# Antibody substitutions against a DUF6841 protein

The target is a DUF6841 domain-containing protein from Cyanophyceae: MCNEIKEILNTFGAYIQAFNSLEPTKVLPFFHLPSMLITSTEVAVMEKPIEVLGVFAILMDDLKNKNFKESQIVGSLEVQQLSDNQGQVVGVAKRFDRSDAEIEHFGFTYTLRKVEDKWKIISGVLYESETLSNSKSLV

The starting antibody Fv, numbered sequentially along each chain: VH: EVQLQQSGTVLARPGASVKMSCEASGYTYNDYIIHWVKQRPGQGLEWIGAIRTKDGSASYIQKFKGKAKLTAVTSTTSVYMELSSLTNEDSAVYYCTLIRPFSGMQYWGQGTLVTVSA VL: EIVLTQSPVTLSVTPGDSVSLSCRASRDIGVLLHWFQQTSHESPRLLIKYASSLVSGIPSRFSGSGSGTDFTLSINSVETEDFGMYFCQQLRGRSSTFGGGTKLEIK

Structure prediction before any mutation:
Amino acid sequence: MCNEIKEILNTFGAYIQAFNSLEPTKVLPFFHLPSMLITSTEVAVMEKPIEVLGVFAILMDDLKNKNFKESQIVGSLEVQQLSDNQGQVVGVAKRFDRSDAEIEHFGFTYTLRKVEDKWKIISGVLYESETLSNSKSLV
Amino acid sequence: EVQLQQSGTVLARPGASVKMSCEASGYTYNDYIIHWVKQRPGQGLEWIGAIRTKDGSASYIQKFKGKAKLTAVTSTTSVYMELSSLTNEDSAVYYCTLIRPFSGMQYWGQGTLVTVSA
Amino acid sequence: EIVLTQSPVTLSVTPGDSVSLSCRASRDIGVLLHWFQQTSHESPRLLIKYASSLVSGIPSRFSGSGSGTDFTLSINSVETEDFGMYFCQQLRGRSSTFGGGTKLEIK
Repeated sequence: MCNEIKEILNTFGAYIQAFNSLEPTKVLPFFHLPSMLITSTEVAVMEKPIEVLGVFAILMDDLKNKNFKESQIVGSLEVQQLSDNQGQVVGVAKRFDRSDAEIEHFGFTYTLRKVEDKWKIISGVLYESETLSNSKSLV
Repeated sequence: EVQLQQSGTVLARPGASVKMSCEASGYTYNDYIIHWVKQRPGQGLEWIGAIRTKDGSASYIQKFKGKAKLTAVTSTTSVYMELSSLTNEDSAVYYCTLIRPFSGMQYWGQGTLVTVSA
Repeated sequence: EIVLTQSPVTLSVTPGDSVSLSCRASRDIGVLLHWFQQTSHESPRLLIKYASSLVSGIPSRFSGSGSGTDFTLSINSVETEDFGMYFCQQLRGRSSTFGGGTKLEIK
């Protein structure tokens, strides 16, 4: 396993743990700005730290209302180094409440850039996990 | 660009009901949240409630439970608010707004004036 | 239920003055506070999102600060188009409330 692939994996794992705390300030260090969060309905461009805090405060408030416990990765992550300073992480996550019931699950594609010797997120694309299944069936 | 178009002015009598509309256009998908806001003449803004267009789920501030009813047509970009048992306290401009959950951008309709008089 | 209290109710100033408007939340809302301007019988205009993020197209003389329960909107060197009503809004848990507003009027 390439050393950079291992660093990307470690960074993404730490990001998931930070997200599980539901504290927006703990997520902020994982982002290089400008960055964006992309869903099927919205592109949220984050140019300043306060915008990252706002985006994640809203998302985390919604999860608190759903009695969120944690996010878990389903299966394995697909990690690629695309260049000396560009990387990608693809996978599926599930979110659980404190009764261990599934709140939601989704596919994701994160892109990262190595900045000052650290891998940081520059975009996150969130979508229905069935998209990954359908895409893998195409040759 | 998102644009919200609201239905026209309503003149109503006490005790009647009124139903007004809010239609979104532009880069909209059938999964967003429309909020409704009341403003009486010379007064501040008062949040009424919100509805998610995808599933029609609605929430209301306590004051407007039973007064306002929000509905959405799942196949279109239209949302409706019905006000019942009208009194002169219901005479106001009613705004609909679309709020993007992550970016925090807000788009406001032009307002619907409701006048309740005998 | 979160109550927003704005002060002062009215602020009379001369163009060129710098002013600060206050919004206080009844409980901690983090940075989930937004500021609006309403200068006529038109729809409110969003000025500031997330307490301090200036919306694109809004003049840089507007700025916002604060977190938790105490928030401030500042206008450096008020211009004639700035007179009108200013509202704060909180948005949490799919519910919202507005402050009572501050009227900025010419002296």

All structures and outcomes here are computed predictions, with no laboratory measurement behind them.

## Light-chain CDR-L1 and the heavy-chain loops

Is any binding benefit expected from light-chain I29V+G30I? Yes, a predicted benefit. Position 29 stays out of contact, but isoleucine at 30 reaches target A57, which glycine did not. That added nonpolar contact may explain the gain. This candidate becomes the running best.

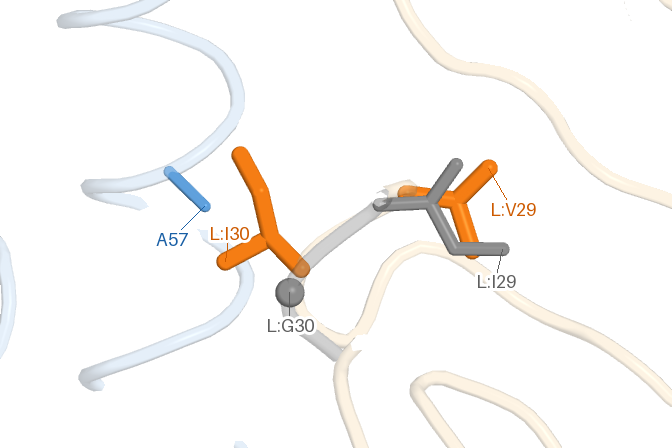
Light-chain G30I and I29V near target A57, with old side chains gray, new ones orange and target residues blue. Only one of the repeated predictions is pictured each time, with dashes for its possible hydrogen bonds; the text goes by what most predictions agree on, which may be fewer bonds.

Is heavy-chain Y27I+S103F worse at binding than the running best? Yes, it is predicted to be worse. Position 27 makes no steady contact either way. S103 hydrogen-bonds to target E42 through side chain and backbone; phenylalanine gives this up and lies against target A44 and V45, apparently a poor exchange.

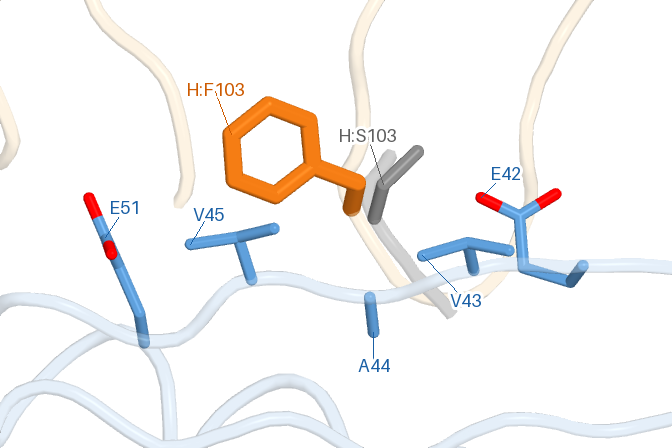
Heavy-chain S103F with target E42, A44 and V45.

What does heavy-chain R100H + light-chain S53I do to the strength of the complex? It weakens it in the model. Histidine still touches target E42 but loses arginine's hydrogen bond to the target T41 backbone. Isoleucine adds contact with target I50 but cannot replace serine's hydrogen bond to target E51. Either loss could matter.

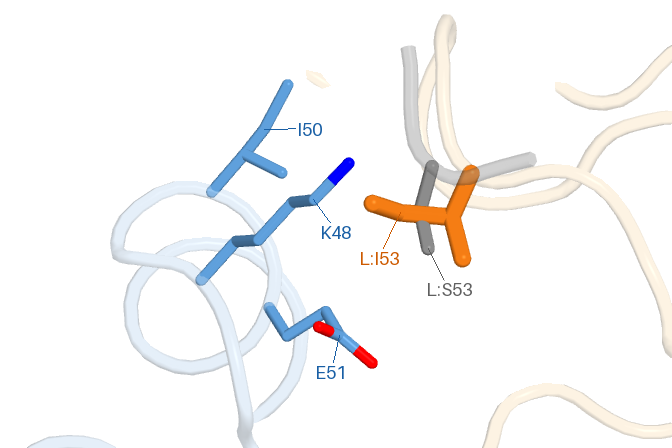
Light-chain S53I with target K48, I50 and E51.

After light-chain I30Y+S52F, does binding go down? Yes, predicted binding falls sharply. Tyrosine keeps the target A57 contact and hydrogen-bonds to target K64, while phenylalanine rests on target I50, which serine only grazed. However, heavy-chain S103 loses its side-chain bond to target E42, so the added bulk may disturb the fit.

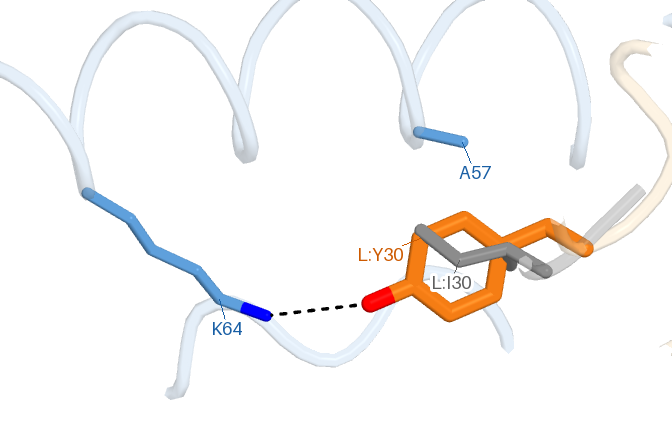
Light-chain I30Y with target A57 and K64.

True or false: with heavy-chain P101L + light-chain S52I, the antibody binds less well than the running best. True, far less well by prediction. Leucine gains a backbone hydrogen bond to target E42, which proline only brushed, and isoleucine meets target I50. Light-chain S53 loses some contact with target E51, but the contacts hardly explain so large a drop.

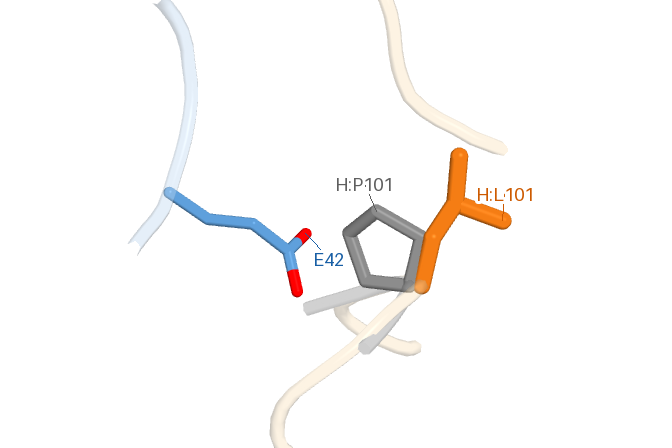
Heavy-chain P101L with target E42.

## Heavy-chain CDR-H1 and the light-chain edge

Would the antibody bind better or worse after heavy-chain T28I+D31S? Better, the model suggests. Position 28 makes no steady contact, and 31 only skims target T41 before and after. Elsewhere, heavy-chain Y29 gains contact with target E42, F102 with target I58, and K54 forms a salt bridge with target E128. Removing a negative charge near this acidic surface may help. Both substitutions enter the running best.

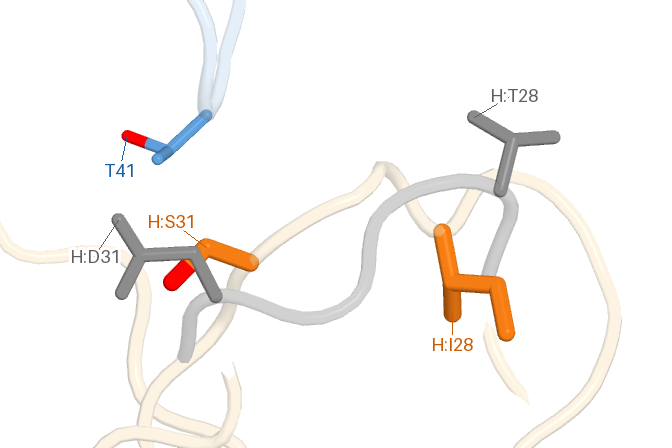
Heavy-chain D31S and T28I near target T41.

Does heavy-chain I33R + light-chain G93Y bring any binding benefit? None; it is a predicted liability. Neither new side chain holds a steady target contact, whereas glycine at least brushed target D61. Light-chain R94 gains a salt bridge to target D62 as heavy-chain K54 loses its own, leaving the cause unclear.

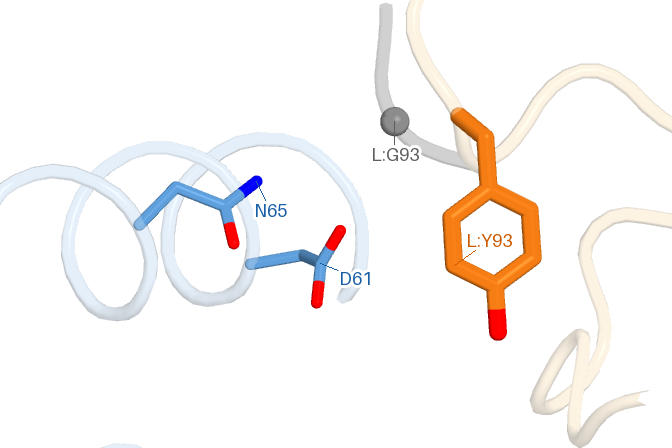
Light-chain G93Y with target D61 and N65.

Is heavy-chain S31D + light-chain I30G a poorer binder than the running best? Yes, it is predicted to be poorer. Both positions return to their starting residues. Glycine gives up target A57, aspartate only skims target T41 as serine did, and heavy-chain Y29 and K54 lose their recent gains. At least one of the replaced residues seems useful.

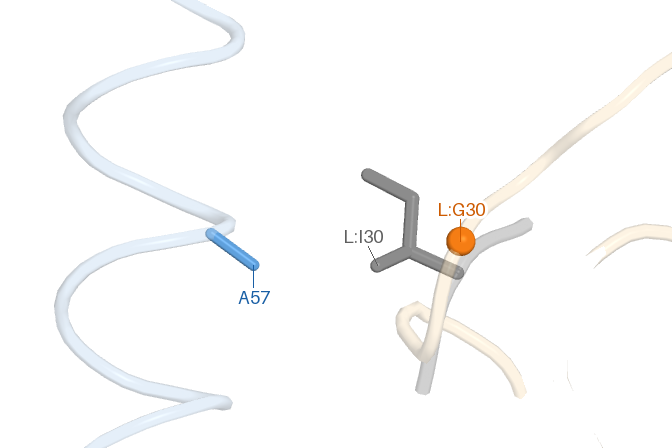
Light-chain I30G with target A57.

How does heavy-chain P101K + light-chain I30V affect the complex's strength? Nothing notable is predicted. Proline rested on target E42; lysine bonds to it through the backbone, touches target I58 and forms a salt bridge with target D62. The shorter valine nearly loses target A57, and heavy-chain K54 loses its salt bridge. Gains and losses may cancel, and the running best stays.

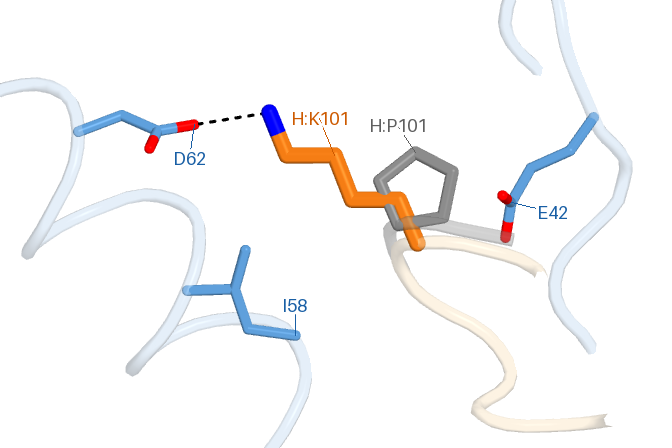
Heavy-chain P101K with target E42, I58 and D62.

Does binding drop after light-chain S52D+G93A? Yes, in the prediction. Aspartate presses on target I50 more than serine did, an unpromising meeting of charge and hydrocarbon. Alanine loses glycine's faint touch on target D61, and the heavy-chain K54 salt bridge also disappears.

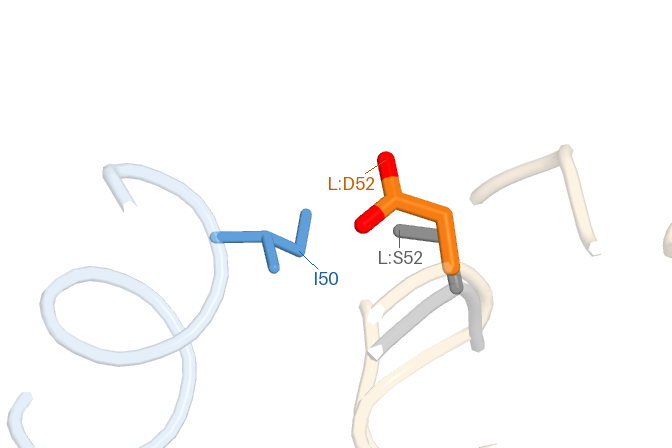
Light-chain S52D with target I50.

## Around target E42 and the neighboring helix

True or false: heavy-chain Y29D+R100N leaves the antibody binding less well. True, much less well by prediction. Y29 and R100 both contacted target T41 and E42. The model cannot place this candidate reliably, so its contacts are unknown. Adding a negative charge and removing a positive one beside a glutamate is plausibly unfavorable.

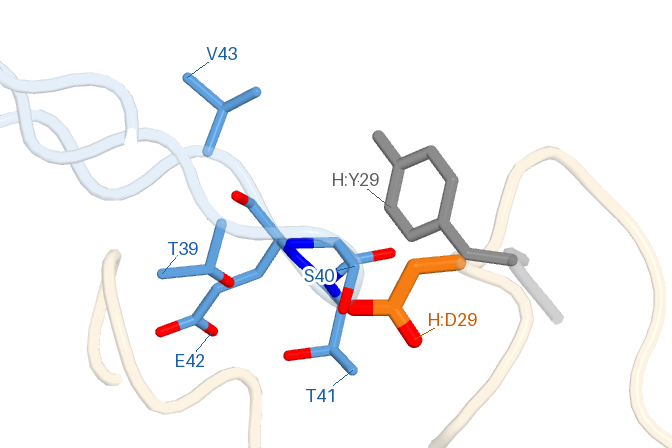
Heavy-chain Y29D, laid onto the earlier design's pose, with target S40, T41 and E42.

With light-chain I30N+Y50P, would the antibody hold the target more tightly or less? Less tightly, the model suggests. Asparagine loses isoleucine's contact with target A57. Tyrosine spanned target E51, G54 and I58, while proline reaches only I58. Heavy-chain F102 also loses target V55 and I58, so reduced coverage of the helix is a likely cause.

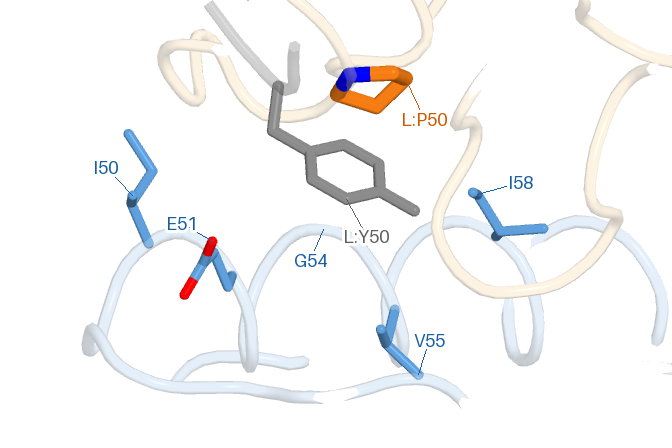
Light-chain Y50P with target E51, G54 and I58.

Is there a binding benefit from heavy-chain S31D+R100N? None; it is a large predicted liability. Aspartate sits more firmly against target T41 than serine did. Asparagine hydrogen-bonds to target E42 but loses arginine's bond to the T41 backbone, and heavy-chain F102 loses its backbone bond to E42. Again, a more negative binder may suit this patch poorly.

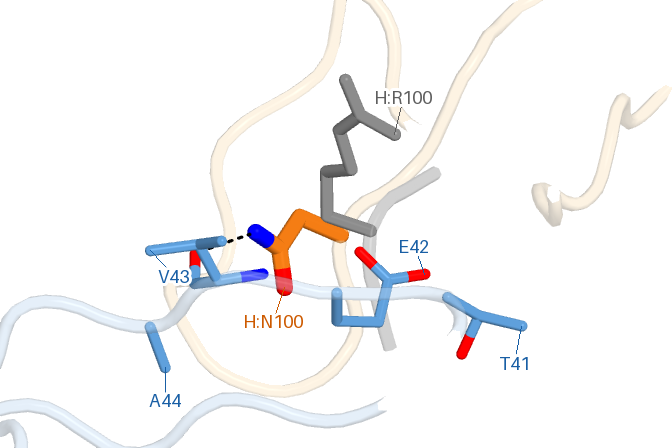
Heavy-chain R100N with target T41 and E42.

## The hydrophobic patch and the surrounding loops

Does heavy-chain F102L + light-chain L32F bind worse than the running best? Yes, far worse in the model. Leucine at 102 keeps target E42 and L59 but loses L37, T39, V55 and I58. Phenylalanine at 32 trades target G54 for D61, and light-chain I30, V31 and Y50 each lose contact. Packing seems broadly disrupted, though neither substitution can be blamed alone.

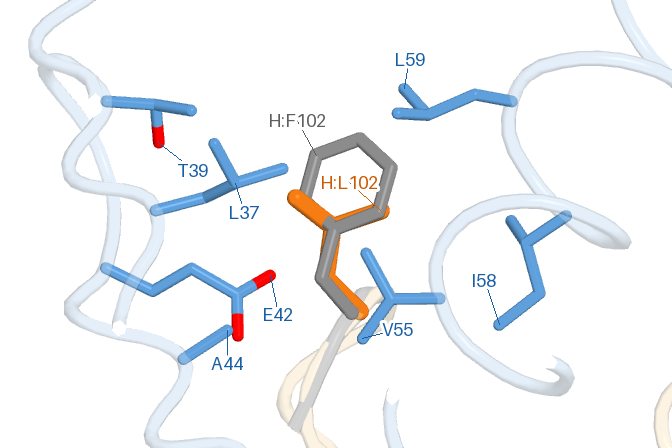
Heavy-chain F102L with target L37, T39, E42, V55, I58 and L59.

What does light-chain L33P+G93Y do to the complex? It is predicted to strengthen it. Position 33 stays out of contact, but CDR-L1 rearranges: light-chain V31 takes over target A57 and I58 from I30 and L32, while L32 moves to target I50. Where glycine only brushed target D61, tyrosine lies against target I58 and D62. It made no steady contact in its earlier pairing, so proline may reshape the loop to let it fit. This candidate becomes the running best.

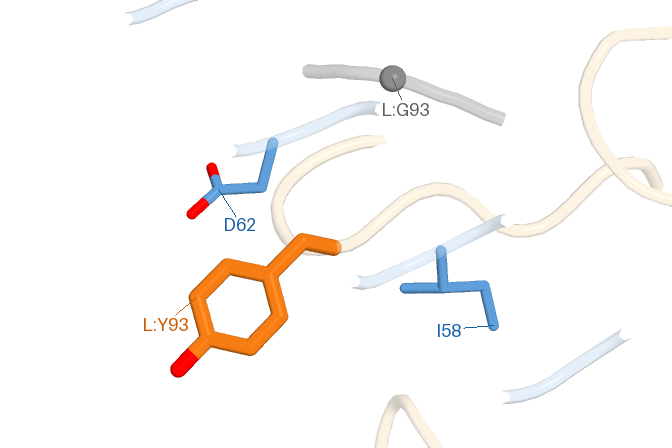
Light-chain G93Y with target I58 and D62, the old binder laid onto the new pose.

After heavy-chain K54P+F102L, does binding go down? No, predicted binding stays about level. Proline removes the salt bridge to target E128, which thus appears dispensable. Leucine loses target L37 and T39, but this time keeps V55 and I58 alongside E42 and L59, and adds A44. Leucine therefore seems tolerable in this setting. Neither substitution is carried forward.

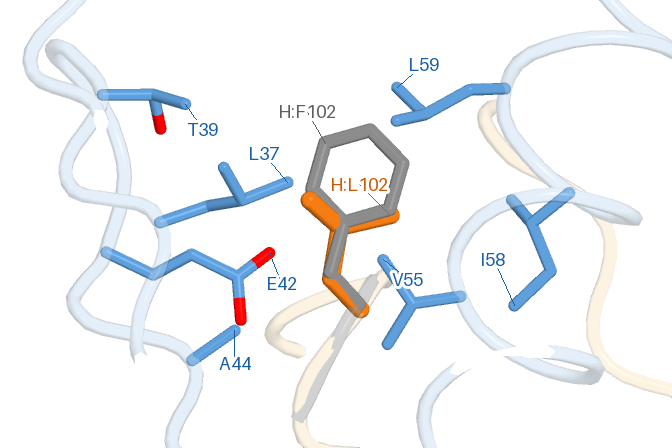
Heavy-chain F102L with target E42, A44, V55, I58 and L59.

## What this target asks of a binder

The best design carries heavy-chain T28I+D31S and light-chain I29V+G30I+L33P+G93Y. It is predicted to bind far better than the start, with a confidently modelled interface.

Its sequence: VH: EVQLQQSGTVLARPGASVKMSCEASGYIYNSYIIHWVKQRPGQGLEWIGAIRTKDGSASYIQKFKGKAKLTAVTSTTSVYMELSSLTNEDSAVYYCTLIRPFSGMQYWGQGTLVTVSA VL: EIVLTQSPVTLSVTPGDSVSLSCRASRDVIVLPHWFQQTSHESPRLLIKYASSLVSGIPSRFSGSGSGTDFTLSINSVETEDFGMYFCQQLRYRSSTFGGGTKLEIK

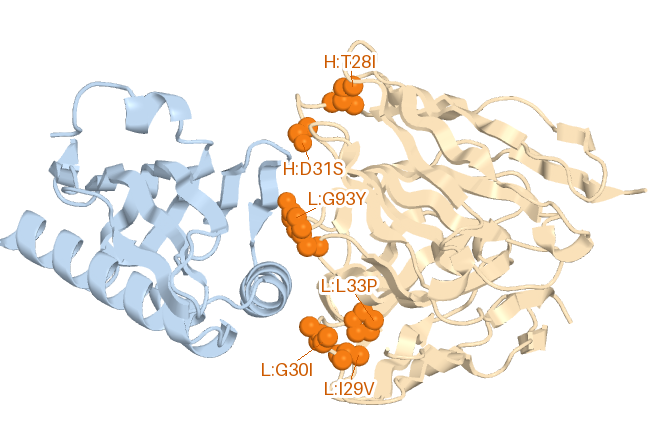
The final complex, with the target pale blue, the binder pale orange and side chains that differ from the start as orange spheres.

Substitutions came in pairs, so single-position lessons are inferences. Around target T41 and E42, the predictions favor aromatic heavy-chain Y29, positively charged R100 and small, hydrogen-bonding S103. Heavy-chain 102 needs a hydrophobic side chain reaching target V55, I58 and L59; phenylalanine also covers L37 and T39.

Along the target helix, they favor nonpolar light-chain residues at 30 to 32, tyrosine at 50, and tyrosine at 93 together with P33. Light-chain S53 and R92 supply polar partners for target E51 and D61.

The predictions argue against acidic residues at heavy-chain 29 or 31, replacing heavy-chain R100, and enlarging heavy-chain S103 or light-chain S52. New contacts alone are no guarantee of better predicted binding, especially when existing hydrogen bonds or helix packing are lost.